# Minibinder design against an Acinetobacter baumannii polymer-forming cytoskeletal protein

The target is a polymer-forming cytoskeletal protein from Acinetobacter baumannii.

Target sequence: MIQRFLKLFNRKPSEIKINGKSYHGSNVVIQDDGIFIDGGCVQGLSPKIEVVINGDCDSVDTTSGNVRIEGNVGDISTVSGNVTCGDVTGDIETVTGDVRARVIKGDIETLSGDVTTR

Starting binder: KIRKVIRMFLKVVKKARASKGSDEDSEAGKMIENIEKDLISKGVKGMEEILEKAEKFIDKQNQ

Here is the predicted structure of the unmutated complex.
């Protein structure tokens, strides 16, 4: 029964470090008025925003903050922030931000950002 | 949201480039360049209304 294998893919919230401060969650949004995890604001903006996700996550949306994901990610959207990750199971949309991924399973739309595999 | 604004922008760019004689020096091309600069420098706040107006402008040019 395929449902038994689907239980093996249940994700735990991952540790998310934002400028060295630790949080847990599955969805990260870095936008003009704050940094949000799973819809809740956890930080205001700072001159440099560096996010490290120690595990998998469901989505990353960023304007200018850089994000490193140690595991796999669902969807990625970025204006100018750079994203490095494992496999992308969803879609990638970028304006000028670069995305480095291992395998990209979804669709890619970009204006001038580089989307590369490693 | 960010994804919605990025999709709207890329849609506007596609429509502008699909019009006959794609021209980066056109009024539409200059408008797109300015919106891109604003997205990079200011982010996505207020850009949804700007992109809706930009899309309507390009739609009128294509009629």

Nothing here rests on measurement; every structure and outcome is predicted.

Mutant 1. Scoring Ile2→Tyr/Lys14→His suggests much poorer binding than the starting design, with no reliable placement on the target. Both sites lie in the binder's first helix, where Ile2 rests against target Gln31, Asp61, Thr62 and Thr63, and Lys14 forms a salt bridge with target Glu109. Tyrosine may be too bulky, and the shorter, mostly neutral histidine is a poor partner for glutamate. Either could be responsible.

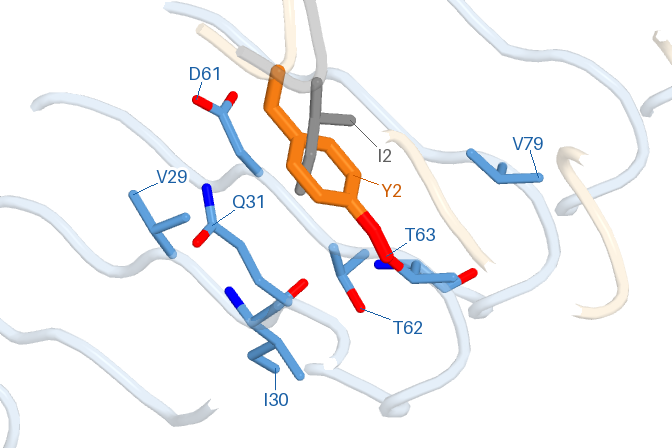
Ile2→Tyr near target Gln31, Asp61 and Thr63, with the old side chain gray, the new one orange and target residues blue. Only one of the repeated predictions is pictured each time, with dashes for its possible hydrogen bonds; the text counts only contacts that most of the models share.

Mutant 2. Once Ile2→Val/Arg3→Asp is introduced, the design is predicted to bind far more weakly, and its position becomes uncertain. Binder Arg3 originally forms salt bridges with target Asp61 and Asp75 and lies against Ser77. Aspartate would turn that attraction into repulsion, a likelier cause than the small trim at position 2, though the two are not separated.

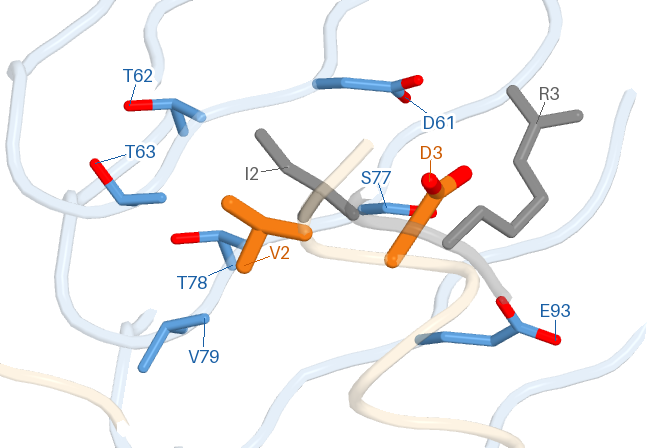
Ile2→Val/Arg3→Asp laid onto the earlier pose, near target Asp61, Thr63 and Ser77.

Mutant 3. Relative to the starting design, Arg7→Pro/Phe9→Leu seems to strongly disfavor the modelled complex, and no dependable arrangement emerges. Binder Arg7 pairs with target Glu93, while Phe9 covers the hydrophobic target residues Val95 and Leu111. Proline removes the charge and probably disrupts the first helix from within; leucine offers less nonpolar surface than the ring.

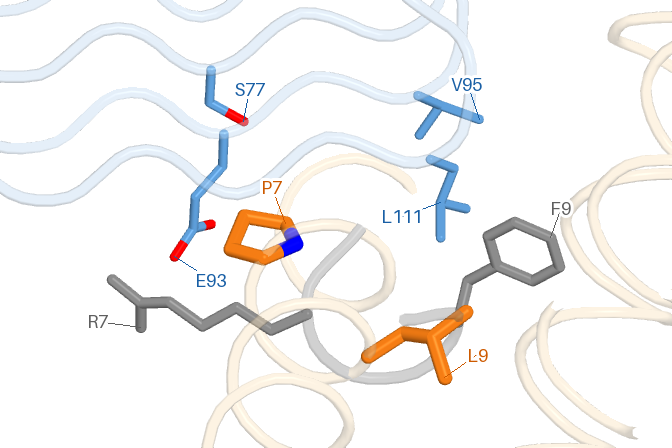
Arg7→Pro/Phe9→Leu near target Glu93, Val95 and Leu111.

Mutant 4. The computed verdict on Leu10→Asn/Leu39→Glu is sharply reduced binding, without a credible docking geometry. Binder Leu10 sits against target Glu109 and Leu111, whereas Leu39, in the second helix, only grazes target Val79. Both replacements are polar, so they may give up hydrophobic contact at the interface or loosen the binder's own fold.

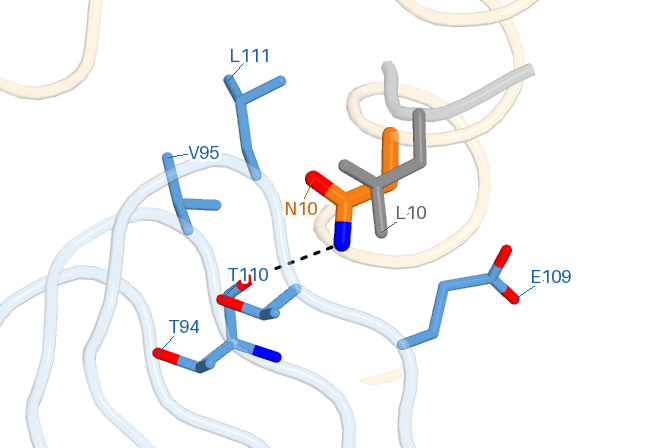
Leu10→Asn near target Glu109, Thr110 and Leu111.

Mutant 5. The predicted binding call for Arg3→Phe/Leu10→Lys/Gly43→Arg is a large loss, leaving the complex poorly defined. Phenylalanine cannot reproduce Arg3's salt bridges to the target aspartates, and lysine brings a charge beside target Leu111. Binder Gly43, in a loop that brushes target Asp32, may also supply flexibility that arginine lacks. The individual costs are unknown.

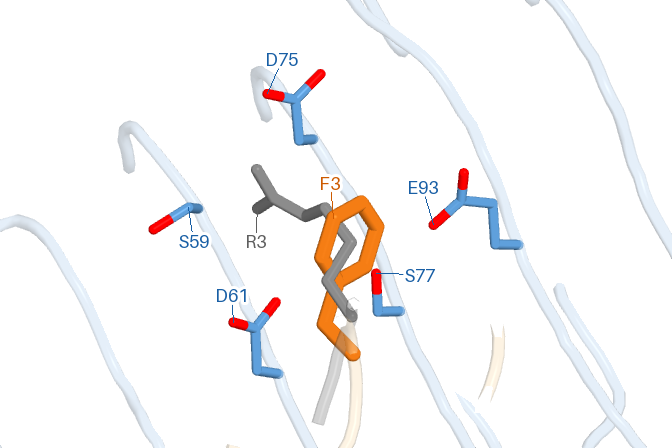
Arg3→Phe laid onto the earlier pose, near target Asp61, Asp75 and Ser77.

Mutant 6. Scoring Ile2→Pro/Lys20→Pro suggests better binding, and this becomes the best design so far. Binder Pro2 keeps isoleucine's contacts with target Gln31, Asp61 and Thr63, and exchanges Thr62 for Val29. Elsewhere, binder Leu10 reaches target Glu93, while Arg3 loses its salt bridge to Asp61. Proline suits the start of a helix, where its missing amide hydrogen costs little. Pro20, like the lysine before it, has no lasting target contact but could stiffen its loop, so either proline may contribute.

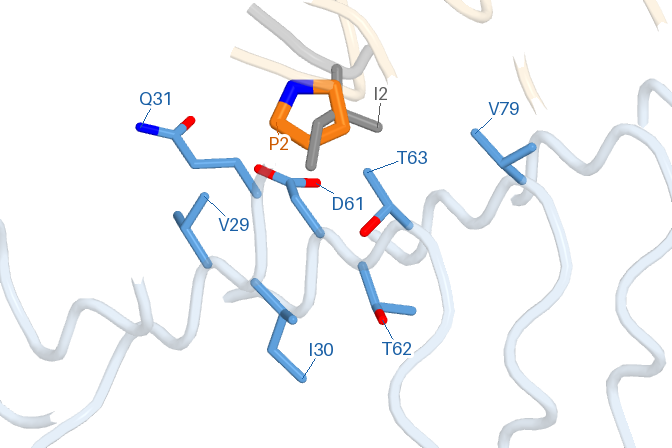
Ile2→Pro near target Val29, Gln31, Asp61 and Thr63.

Mutant 7. With Leu10→Lys/Val13→Pro added to that design, the binder is expected to be much weaker, and it no longer settles clearly on the target. Binder Leu10 lies across target Glu93, Glu109, Thr110 and Leu111. Lysine might seem suited to the glutamates but would sacrifice branched hydrophobic packing. Binder Val13 only skims Leu111, yet proline there probably bends the main binding helix, obscuring the lysine's effect.

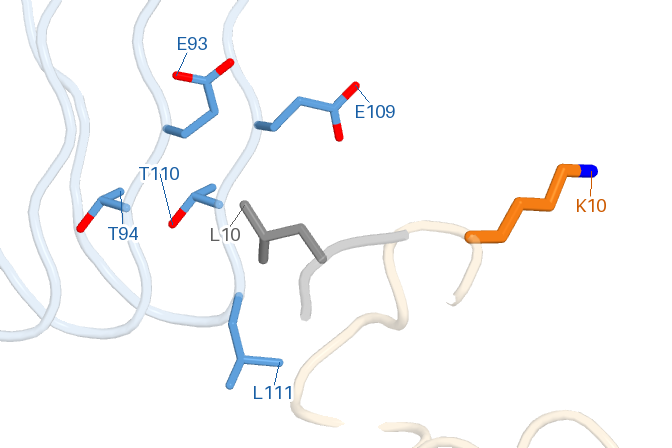
Leu10→Lys laid onto the earlier pose, near target Glu93, Glu109 and Leu111.

Mutant 8. Relative to the best design so far, Arg7→Tyr/Lys14→Leu/Leu39→Tyr is predicted to weigh heavily against complex formation, with no trustworthy placement. The first two mutations remove the charges that pair with target Glu93 and Glu109, plausibly leaving those acids uncompensated. The third adds bulk where binder Leu39 makes only glancing contact with target Val79.

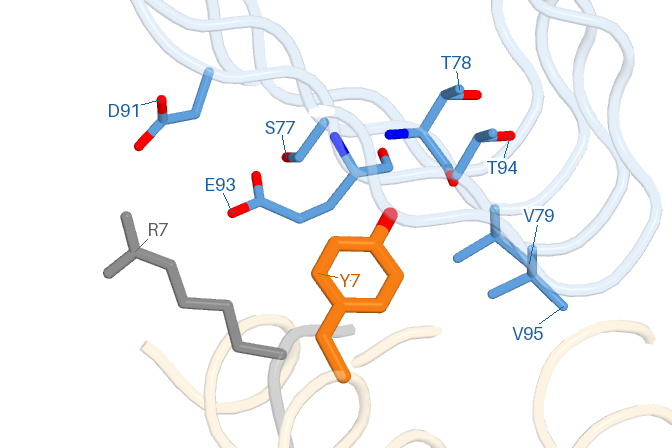
Arg7→Tyr laid onto the earlier pose, near target Ser77, Glu93 and Val95.

Mutant 9. The modelled verdict on Pro2→Ala/Arg3→Lys/Leu10→Gln is greatly reduced binding, and the binder's orientation is unresolved. Alanine gives up the ring that meets target Val29 and Gln31, and glutamine puts an amide beside target Leu111. Lysine retains the charge that attracts target Asp75 but lacks arginine's broad hydrogen-bonding group. With these changes combined, its adequacy remains open.

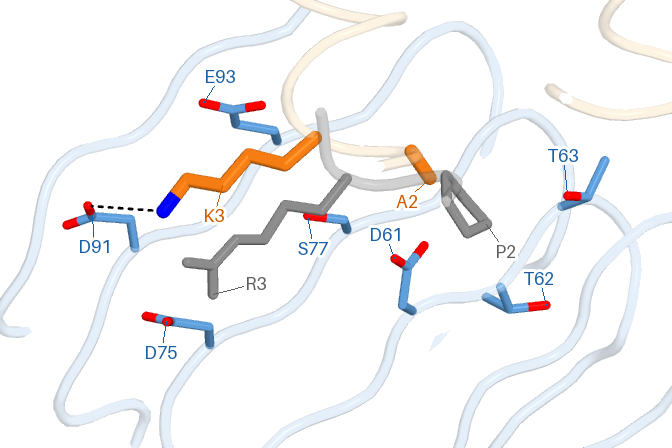
Pro2→Ala/Arg3→Lys near target Asp61, Thr63, Asp75 and Ser77.

Mutant 10. The computed binding call for Lys14→Arg/Ile40→Val/Ile58→Val is a gain, and all three are carried forward. Binder Arg14 preserves the salt bridge with target Glu109. In the second helix, Ile40 only brushes target Val79 and Thr96, whereas the smaller Val40 settles against Ser80. Position 58, in the third helix, makes no consistent target contact before or after. Binder Arg3 also recovers its salt bridge with Asp61. A subtly closer fit could explain the gain, but no single mutation can be credited.

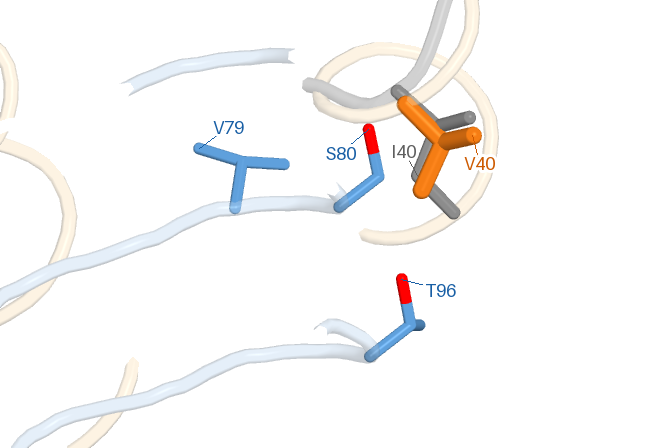
Ile40→Val near target Val79, Ser80 and Thr96.

Mutant 11. Scoring Pro2→Lys/Arg7→Tyr/Phe9→Ile suggests far poorer binding than mutant 10, with no convincing complex. Lysine replaces the compact ring against target Val29 and Gln31, tyrosine forfeits the salt bridge to target Glu93, and isoleucine may cover target Val95 and Leu111 less fully than phenylalanine. The result echoes mutant 8, which also carries Tyr7 among other changes.

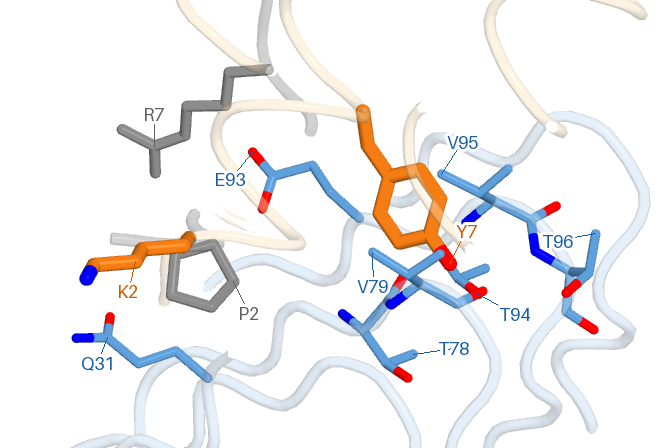
Pro2→Lys/Arg7→Tyr laid onto the earlier pose, near target Gln31, Glu93 and Val95.

Mutant 12. Once Lys1→Ser/Glu52→Lys is introduced, the design is predicted to bind more tightly and becomes the best design so far. Binder Lys1 lightly touches target Val29, Gln31 and Asp61, and Ser1 stays near the latter two. Binder Arg3 gains a hydrogen bond to the backbone of target Val60, and its own backbone now bonds to Asp61. Serine may cap the first helix and help seat it. Position 52, in the third helix, stays clear of the target, though its charge reversal could favor approach to an acidic surface.

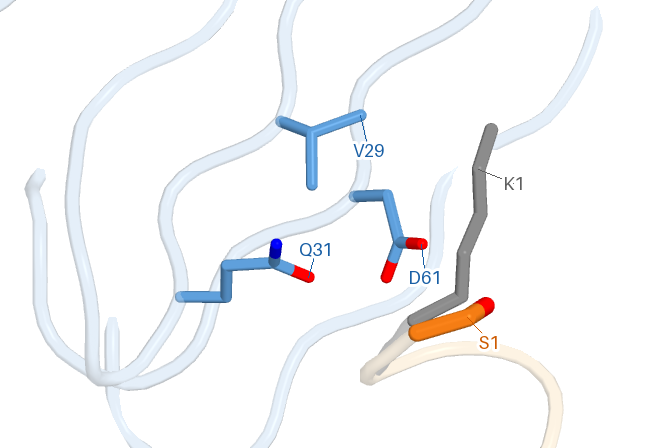
Lys1→Ser near target Val29, Gln31 and Asp61.

Mutant 13. Relative to mutant 12, Ser26→Glu/Glu36→Lys seems to strongly disfavor the predicted complex, whose geometry becomes doubtful. Binder Ser26 lies in a loop without sustained target contact. Glu36, in the second helix, rests on target Thr96 and Leu111, making its charge reversal the more direct suspect. It has no salt bridge to the target to lose, however, so the contacts do not explain the size of the drop.

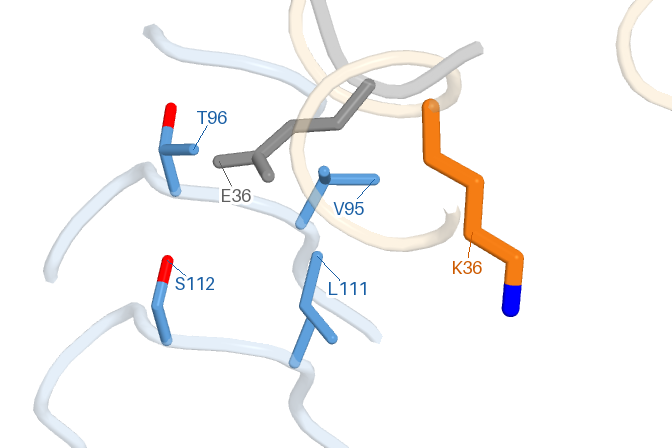
Glu36→Lys laid onto the earlier pose, near target Thr96 and Leu111.

Mutant 14. The predicted verdict on Ser19→Ile/Glu36→Lys is severely reduced binding, again without a well-defined placement. Binder Ser19 is another loop residue with no regular target partner. A similar result with a different companion mutation points toward Lys36, which may disturb the packing against target Thr96 and Leu111.

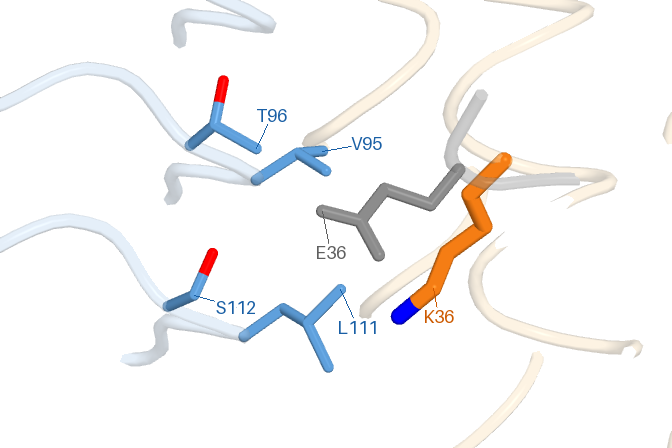
Glu36→Lys laid onto the earlier pose, beside target Val95, Thr96 and Leu111.

Mutant 15. The modelled binding call for Lys11→Arg/Ala18→Lys is essentially no change, so mutant 12 is retained. Both positions belong to the binder's first helix, but neither engages the target steadily before or after mutation. Extra positive charge seems to offer little here without an acidic partner.

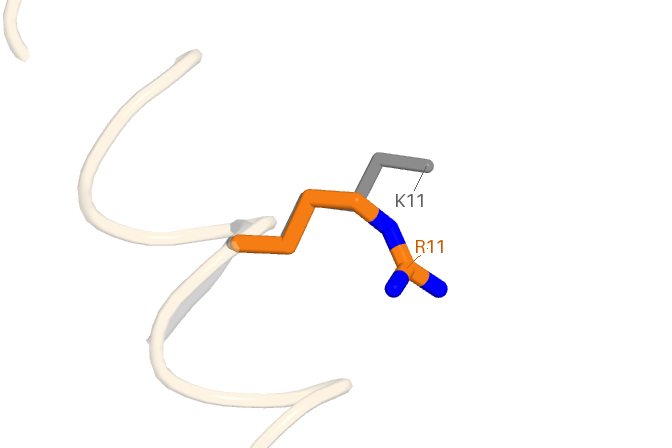
Lys11→Arg, with no target residue close enough to be drawn.

Mutant 16. Scoring Asp23→Glu/Glu36→Lys suggests much poorer binding, and the binder cannot be placed with assurance. Binder Asp23 has no persistent target contact, and glutamate conserves its charge. Such a mild loop change strengthens the inference that the damage comes from replacing Glu36 beside target Thr96 and Leu111.

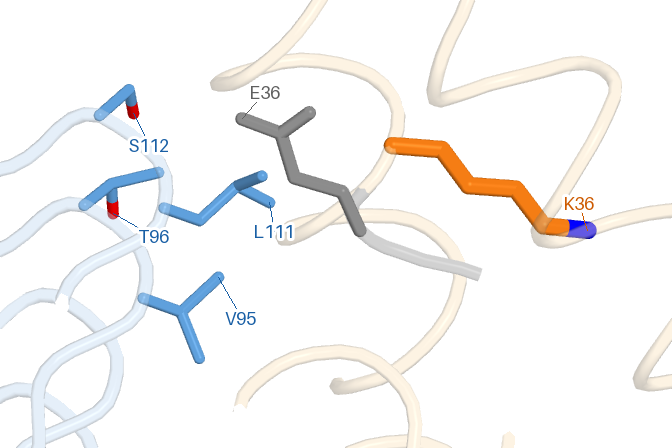
Glu36→Lys near target Thr96, Leu111 and Ser112.

Mutant 17. Once Lys11→Arg/Glu36→Lys is introduced, the binder is expected to be far weaker, with an uncertain binding mode. Binder position 11 has no established target partner, and arginine there is tolerated in mutant 15, which again implicates Lys36. Beyond its target contacts, Glu36 might help hold the second helix against the lysine-rich first one, although this is conjecture.

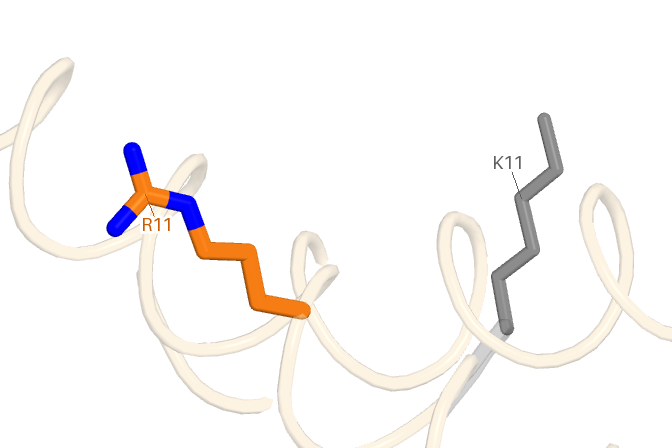
Lys11→Arg laid onto the earlier pose, with no target residue near enough to show.

Mutant 18. Relative to the best design so far, Lys11→Arg/Gly21→Lys/Glu36→Lys appears very unfavorable for the computed complex, which remains ill defined. Binder Gly21 is a loop residue without a stable target contact. Adding positive charge there does not offset the replacement of Glu36 at target Thr96 and Leu111.

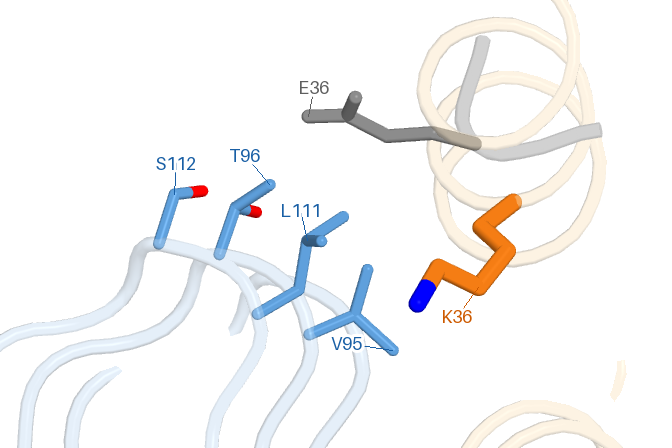
Glu36→Lys laid onto the earlier pose, near target Val95, Thr96, Leu111 and Ser112.

The best design overall is mutant 12, carrying Lys1→Ser/Ile2→Pro/Lys14→Arg/Lys20→Pro/Ile40→Val/Glu52→Lys/Ile58→Val. It is predicted to bind far better than the starting design, through a confidently modelled interface.

Final binder: SPRKVIRMFLKVVRKARASPGSDEDSEAGKMIENIEKDLVSKGVKGMEEILKKAEKFVDKQNQ

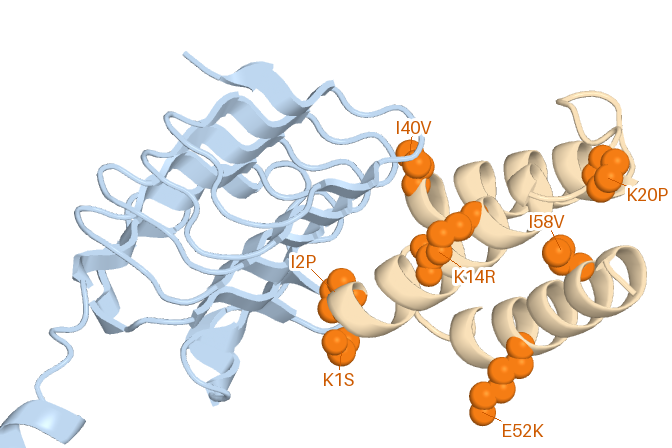
The whole final complex, with the target pale blue, the binder pale orange and side chains that differ from the start as orange spheres.

The predictions favor an unbroken first helix that lays positive charges on the target's acidic strand residues: Arg3 at Asp61, Arg7 at Glu93, and arginine or lysine at position 14 facing Glu109. Between them they favor hydrophobic side chains. Binder Ile6, never varied, spans target Ser77, Thr78, Val79, Glu93 and Val95; Phe9 covers Val95 and Leu111; and Leu10 and Val13 also meet Leu111. At the helix start, the favored design has a small serine followed by a proline against target Val29, Gln31, Asp61 and Thr63.

Support comes from binder Glu36 on target Thr96 and Leu111, a small Val40 on Ser80, and the backbone of the Val44–Lys45 loop, which hydrogen-bonds to target Asp32.

The clearest mutation to avoid is Glu36→Lys, which accompanies a large predicted loss with every set of partners tried. The predictions also disfavor proline inside the first helix, loss of the basic residues at 3, 7 and 14, polar replacements for Leu10 and smaller replacements for Phe9. Because every mutant combines changes, these preferences are inferred from patterns and are not isolated effects.